# Designing a minibinder against a histidine kinase domain

A glycine sits in the middle of this binding site, leaving a hollow in a helix beside a tyrosine and a phenylalanine, with arginines and lysines around them. The target is a Chloroflexota protein containing a signal transduction histidine kinase dimerisation/phosphoacceptor domain.

Target sequence: MTDKLMRCATHILDSASNLLHNADDAILTPPQLKSICALHDVAERLMQECEQLQADPLPDAILRVEHRLRNTLTSLRGYSKFLASERMGPLSREQHLDLLRIEDGITDFIIALDKEMVKAAPGATAVA

Starting minibinder, 94 residues: MESRLERNRKALKKLLELSRELERSGDVDPLEQAKALKEFVEKQDIPKDLKDFLIESADEAIEQIKAAPNERRKRQAVEEFRFMVQLALEFDVD

This is the structural model for those sequences.
């Protein structure tokens, strides 16, 4: 398991939640707000996927869900980078910090995921 | 003005089509795909700020591919670039 994955997903979701709450203090464009809401929804999806993985008793569960996890991370990074680009309008310093925390969490998640994939790989789990 | 928005949309759609064609061919590795997509963007007659955004995004994909430990991570970087183009299409042309 994957306590590291859960911790990373929690960090990402907490940062996305803070980003969404900070949006209430700023006048955001509709595209910015929509993108922040989408980012938060995707962070919730990542957390749900990690919870489902944690509940799966099979040792190769990670192999079955890897593609889905990576797709979710692609969406997270996409929305995060698109918001940070300010093409939809400027963001506050605090909002940029939240996006940096999200990006750091994504990086840590990917590293942890790669480690879990090595552990679960046929060469690692097979008697050889 | 309306023609400009249509030109931008057309360029983004062609970029997505090129990305899918390069991936489907199987003959072009992810690094070459990202470089070809960057070159396509450089040649487009689109506003400088949109062009710079797409070039920066392609450069990020190139760096991720160079640092990637395996083929799956390299393909993910190209997919991330494609997602950024889709977001630009959704938001920059409306």
């Amino acid at each position: 398991m994957t306590d590291k994955l859960m911790r990373c997903a929690t960090h990402i979701l907490d940062s996305a939640s803070n980003l969404l709450h900070n949006a209430d203090d700023a006048i955001l464009t509709p595209p910015q707000l929509k993108s922040i809401c989408a980012l938060h929804d995707v962070a919730e999806r990542l957390m749900q996927e990690c919870e489902q993985l944690q509940a799966d008793p099979l040792p190769d569960a990670i192999l079955r869900v890897e593609h889905r996890l990576r797709n979710t991370l692609t969406s997270l990074r996409g929305y995060s980078k698109f918001l940070a680009s300010e093409r939809m309008g400027p963001l506050s310093r605090e909002q940029h910090l939240d996006l940096l925390r999200i990006e750091d969490g994504i990086t840590d998640f990917i590293i942890a995921l790669d480690k879990e994939m090595v552990k679960a790989a046929p060469g690692a789990t097979a008697v050889a | 003005m309306e023609s400009r928005l249509e030109r931008n949309r057309k360029a983004l759609k062609k970029l997505l089509e090129l990305s899918r064609e390069l991936e489907r061919s199987g003959d072009v590795d992810p690094l070459e795909q990202a470089k070809a997509l960057k070159e396509f963007v450089e040649k487009q007659d689109i506003p400088k700020d949109l062009k710079d955004f797409l070039i920066e995004s392609a450069d990020e994909a190139i760096e991720q591919i160079k640092a990637a430990p395996n083929e799956r991570r390299k393909r993910q970087a190209v997919e991330e670039f494609r997602f950024m183009v889709q977001l630009a299409l959704e938001f920059d042309v409306d």

Every structure and binding effect here comes from computation, not measurement. Mutations are always in the binder, and each variant is compared with its parent, the best design so far. At the start, binder helix 4 runs along the site, with helix 3 alongside.

1. What do R73->H and F91->V do together? They are predicted to impair binding. Histidine replaces a salt bridge to target D114 with a hydrogen bond and gives up contact with target I110. Valine keeps the target's F82 and M88 but no longer reaches P31 or K34, and binder E90 loses its salt bridge to K34. Either mutation could be responsible, and the parent stays.

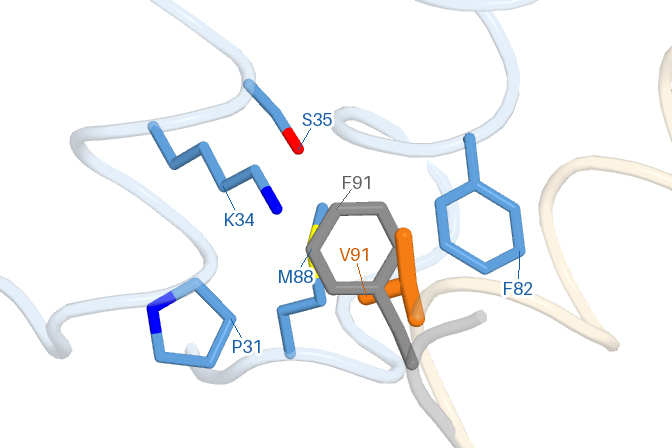
F91->V near target P31, K34, F82 and M88, with the old side chain gray, the new one orange and target residues blue. Dashes in these pictures mark polar contacts in a single prediction; a bond that most other predictions lack is treated as absent in the text.

2. How does a variant with F53->H, F83->L and M84->I fare? It is predicted to diminish binding sharply. In the parent, F53 rests against target F82, S85 and R87, while binder F83 and M84 cover the hollow at target G78. The variant cannot be placed reliably on the target, so a poorer hydrophobic fit is only an inference.

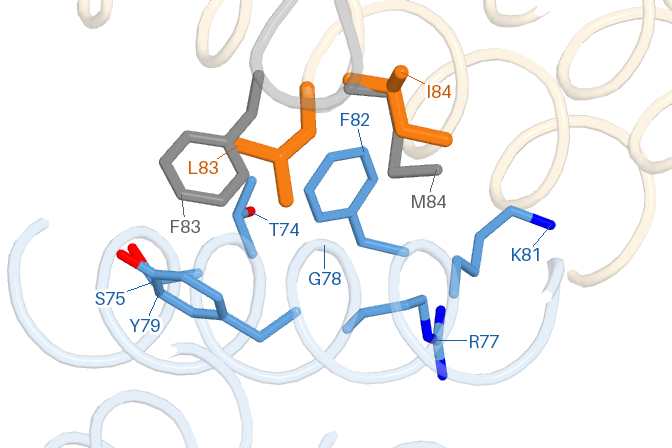
F83->L and M84->I around target G78, Y79, K81 and F82.

3. What about F83->R alone? This mutation is predicted to impair binding. Arginine lies against target T74 and S75 and hydrogen bonds to S75, but loses the ring's contacts with G78 and Y79. Although binder F91 picks up Y79, the hollow seems better suited to a flat, nonpolar ring than to a flexible, charged chain.

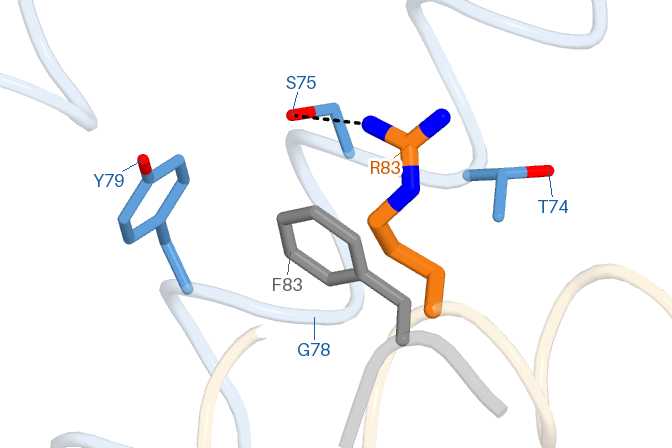
F83->R beside target T74, S75, G78 and Y79.

4. What follows from E60->K, Q64->M and R73->G? The combination is predicted to diminish binding. Position 60 loses its salt bridge to target K81, and position 73 its bridge to target D114, while position 64 stays peripheral. Binder R72 and Q76 also lose some packing. Glycine may loosen helix 4, but the separate effects are unresolved.

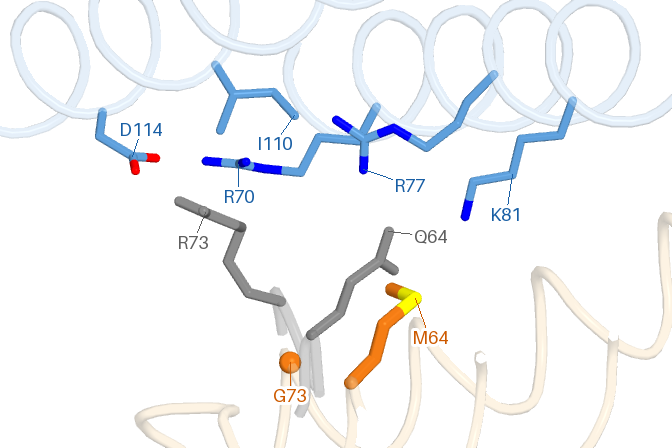
R73->G and Q64->M with target R70, R77, K81, I110 and D114.

5. What happens with D49->Y and F91->Q? They are predicted to impair binding severely. The mutations remove the charge that pairs with target R87 and the ring that lies against target P31, K34, F82 and M88. Both losses plausibly matter, but no dependable bound model emerges to show what replaces them.

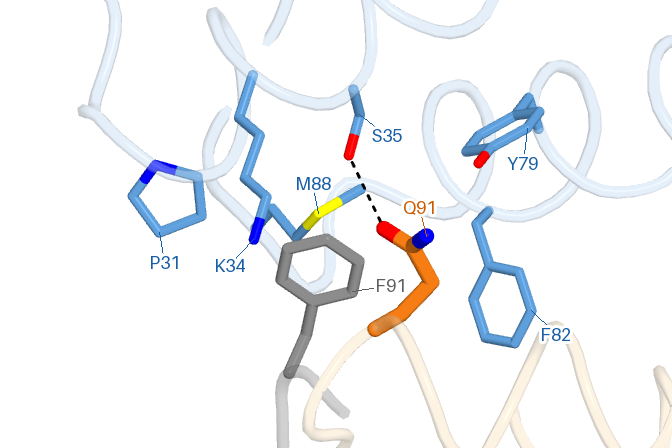
F91->Q among target P31, K34, Y79, F82 and M88.

6. Does A88->S make a difference? It is predicted to improve binding, and this variant becomes the parent. Serine adds a hydroxyl to helix 4, yet both residues only graze target F82. The contacts do not explain the gain.

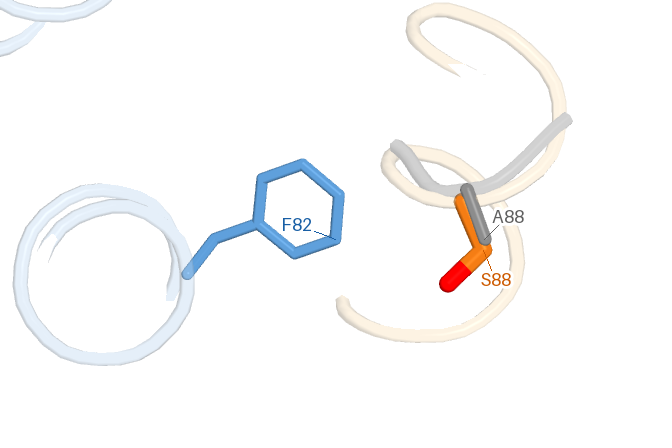
A88->S next to target F82.

7. What does reversing a charge with E80->R do? It is predicted to diminish binding greatly. Binder E80, midway along helix 4, lies against target T74 and forms a salt bridge with R77. The variant has no convincing docked arrangement, probably because an attraction to R77 becomes a repulsion.

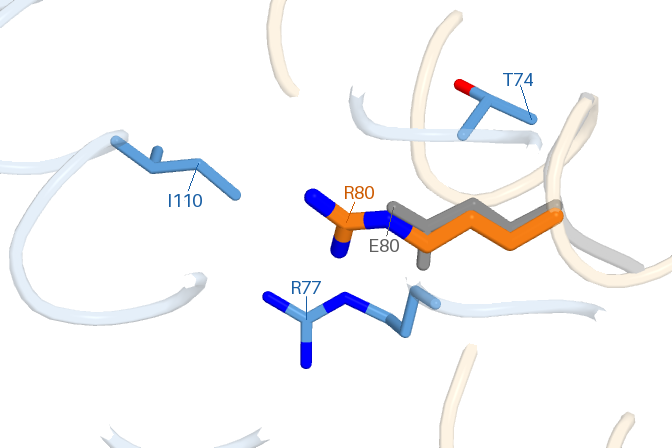
E80->R laid onto the parent's pose, near target T74, R77 and I110.

8. How do F53->W, Q64->Y and E80->N perform together? They are predicted to impair binding heavily, and the binder's placement becomes uncertain. Neutral asparagine cannot keep the salt bridge to target R77, which fits the previous result. However, tryptophan might also crowd target F82, S85 and R87, and tyrosine adds bulk near R77 and K81.

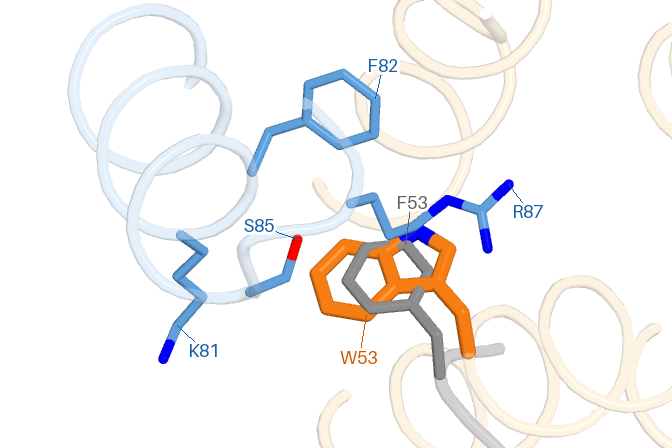
F53->W facing target K81, F82, S85 and R87.

9. What is the effect of R72->D with M84->N? The pair is predicted to diminish binding steeply. Aspartate puts a negative charge beside target E66, where arginine made a salt bridge. The shorter, polar asparagine only brushes target G78, whereas methionine fitted against G78, K81 and F82. Repulsion and lost packing may both contribute.

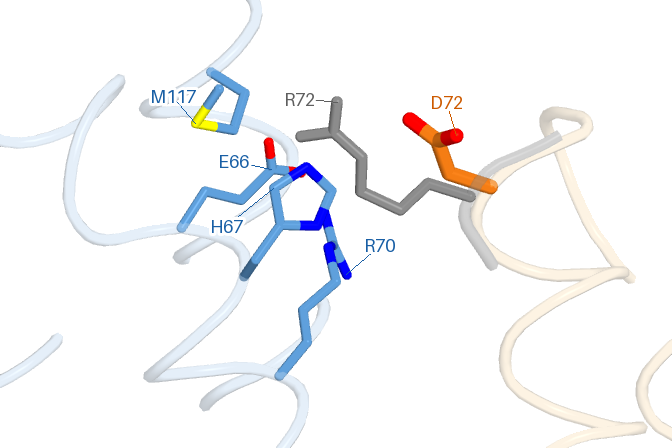
R72->D near target E66, H67 and R70.

10. Where do R73->T and E79->A lead? They are predicted to boost binding, and both carry forward. Threonine gives up the salt bridge to target D114 but hydrogen bonds to both D114 and R70, while binder loop residue N70 gains its own bond to D114. Position 79 makes little contact either way. A compact polar residue may suit the space between these opposite charges, though neither mutation is tested alone.

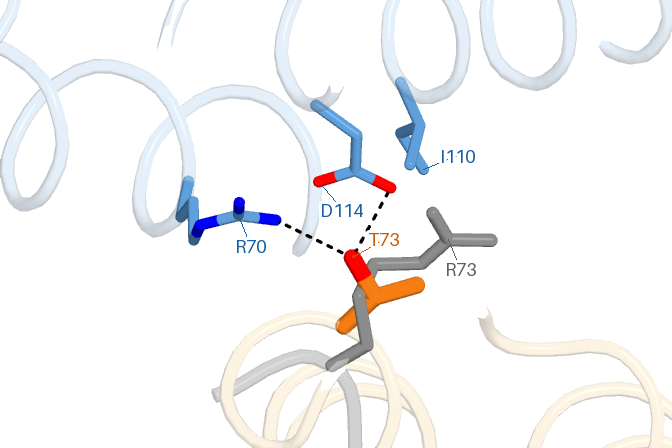
R73->T with target R70, I110 and D114.

11. What does D49->S do by itself? It is predicted to leave binding about the same, so the parent stays. This helix 3 position trades a salt bridge with target R87 for a backbone hydrogen bond to the same residue, suggesting that its charge is dispensable.

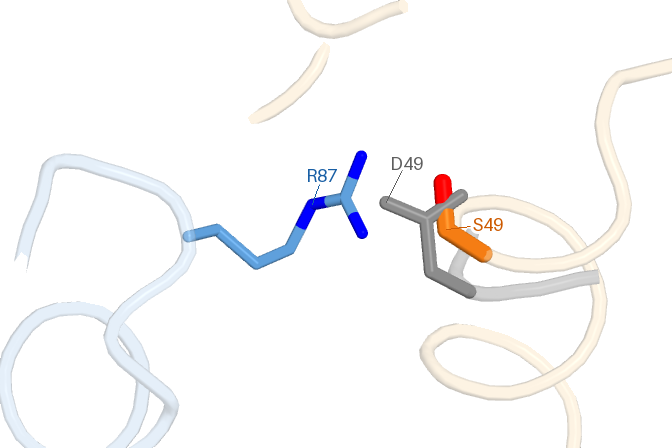
D49->S beside target R87.

12. And D49->S combined with N70->S and R72->A? This set is predicted to improve binding, and all three enter the parent. Binder S49 makes the backbone bond to target R87, and binder S70 keeps the hydrogen bond to target D114. Alanine loses the salt bridge to target E66 but still touches R70. Since D49->S alone is neutral, the gain probably involves the other two, perhaps by removing positive charge near target R70.

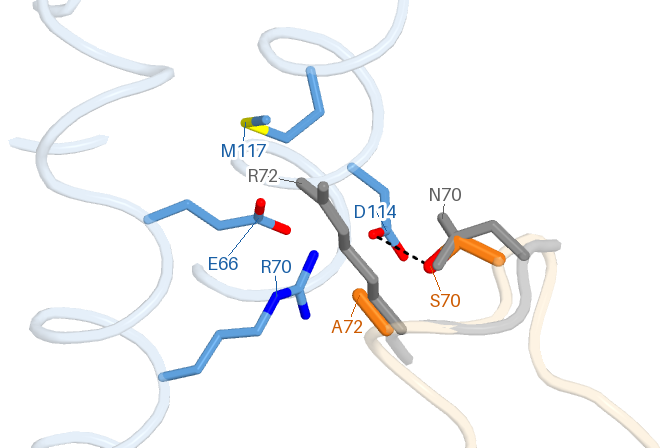
R72->A and N70->S near target E66, R70 and D114.

13. Do R20->K, E60->D and Q64->L shift anything? Predicted binding is essentially unchanged, and they are not kept. The shorter aspartate still forms the salt bridge to target K81, so either acid appears to serve. Position 20 in helix 1 has no lasting target contact, and leucine only skims target R77.

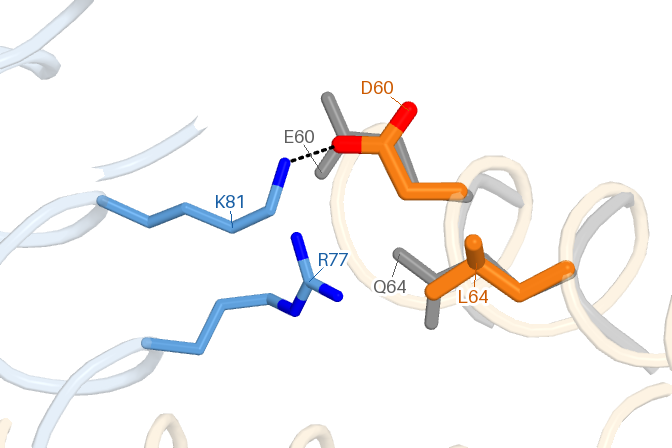
E60->D and Q64->L opposite target R77 and K81.

14. What comes of S49->N and V93->I? Binding is predicted to hold steady, and the parent is retained. Asparagine preserves the backbone hydrogen bond to target R87. In the binder's tail, isoleucine touches target F82 as well as R87, without an evident net benefit.

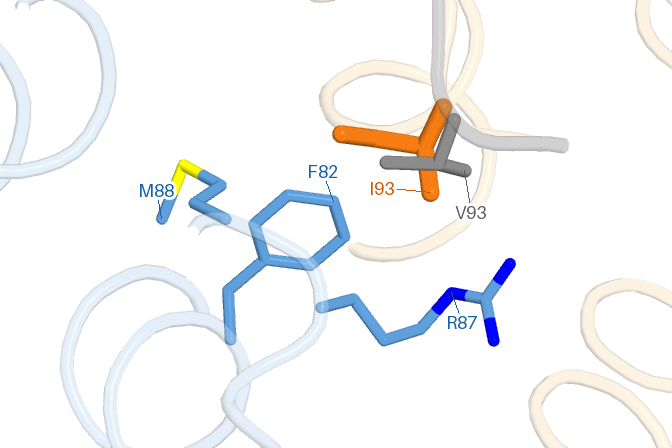
V93->I near target F82, R87 and M88.

15. How does the design respond to Q76->R and M84->S? They are predicted to impair binding strongly. Glutamine's hydrogen bonds to target R70, including one to its backbone, give way to two positive charges side by side. Serine loses methionine's packing against target G78, K81 and F82. Nearby, binder P69 and S70 let go of target D114, and binder A72 of target R70, suggesting that this end of the interface loosens.

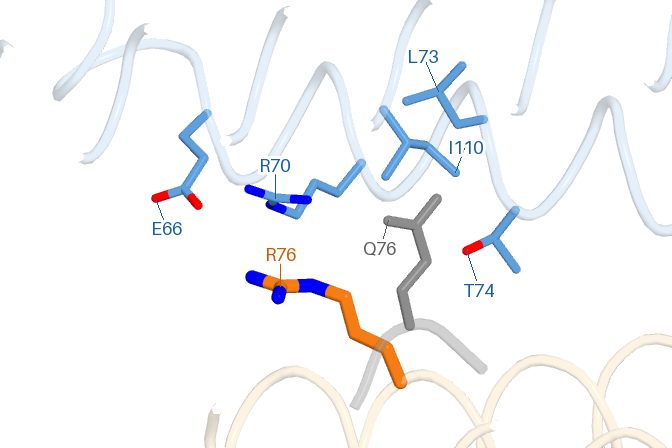
Q76->R among target E66, R70, L73 and T74.

16. What about Q76->V, E80->K and E90->H? Together they are predicted to diminish binding drastically, with no trustworthy model of the complex. Valine cannot make glutamine's hydrogen bonds to target R70, and the acidic partners of target R77 and K34 are gone. The result agrees with the other changes at binder E80 without isolating it.

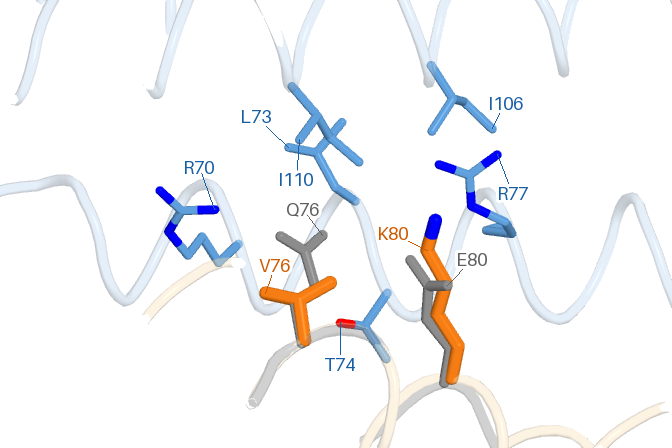
E80->K and Q76->V laid onto the parent's pose, near target R70, L73, T74 and R77.

The best design overall is variant 12, which carries D49->S, N70->S, R72->A, R73->T, E79->A and A88->S. It is predicted to bind far better than the starting design, and its interface is modelled with confidence.

Final sequence: MESRLERNRKALKKLLELSRELERSGDVDPLEQAKALKEFVEKQDIPKSLKDFLIESADEAIEQIKAAPSEATKRQAVAEFRFMVQLSLEFDVD

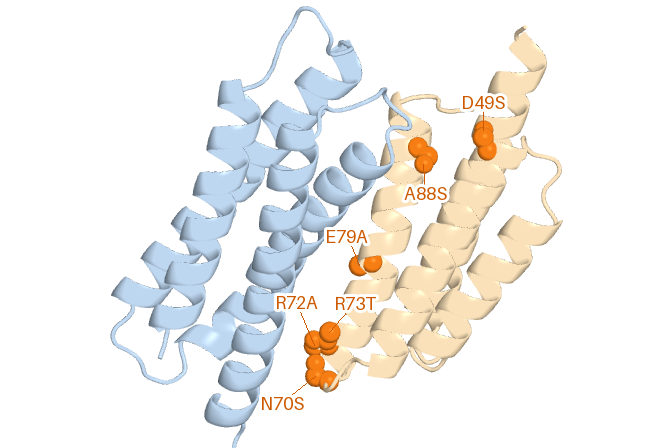
The final complex, with the target pale blue, the binder pale orange and side chains that differ from the start as orange spheres.

Against this target, the predictions favor a core of large hydrophobic side chains. Binder F83, M84 and L87 cover the hollow at target G78 and its neighbors, while binder F53 and F91 gather around target F82. Around that core, they favor acids at binder positions 80, 60 and 90, facing target R77, K81 and K34 respectively. Single mutations support F83 and E80, while the case for the others rests on contacts or combined mutations.

Near target R70 and D114, the favored binder keeps the hydrogen bonds of Q76 and uses small residues, S70, A72 and T73, even at the cost of salt bridges. Serine is preferred to alanine at binder position 88 for unclear reasons, and position 49 accepts aspartate, serine or asparagine. The predictions argue against making the core smaller or more polar, and against placing like charges together, most clearly a positive side chain opposite target R77.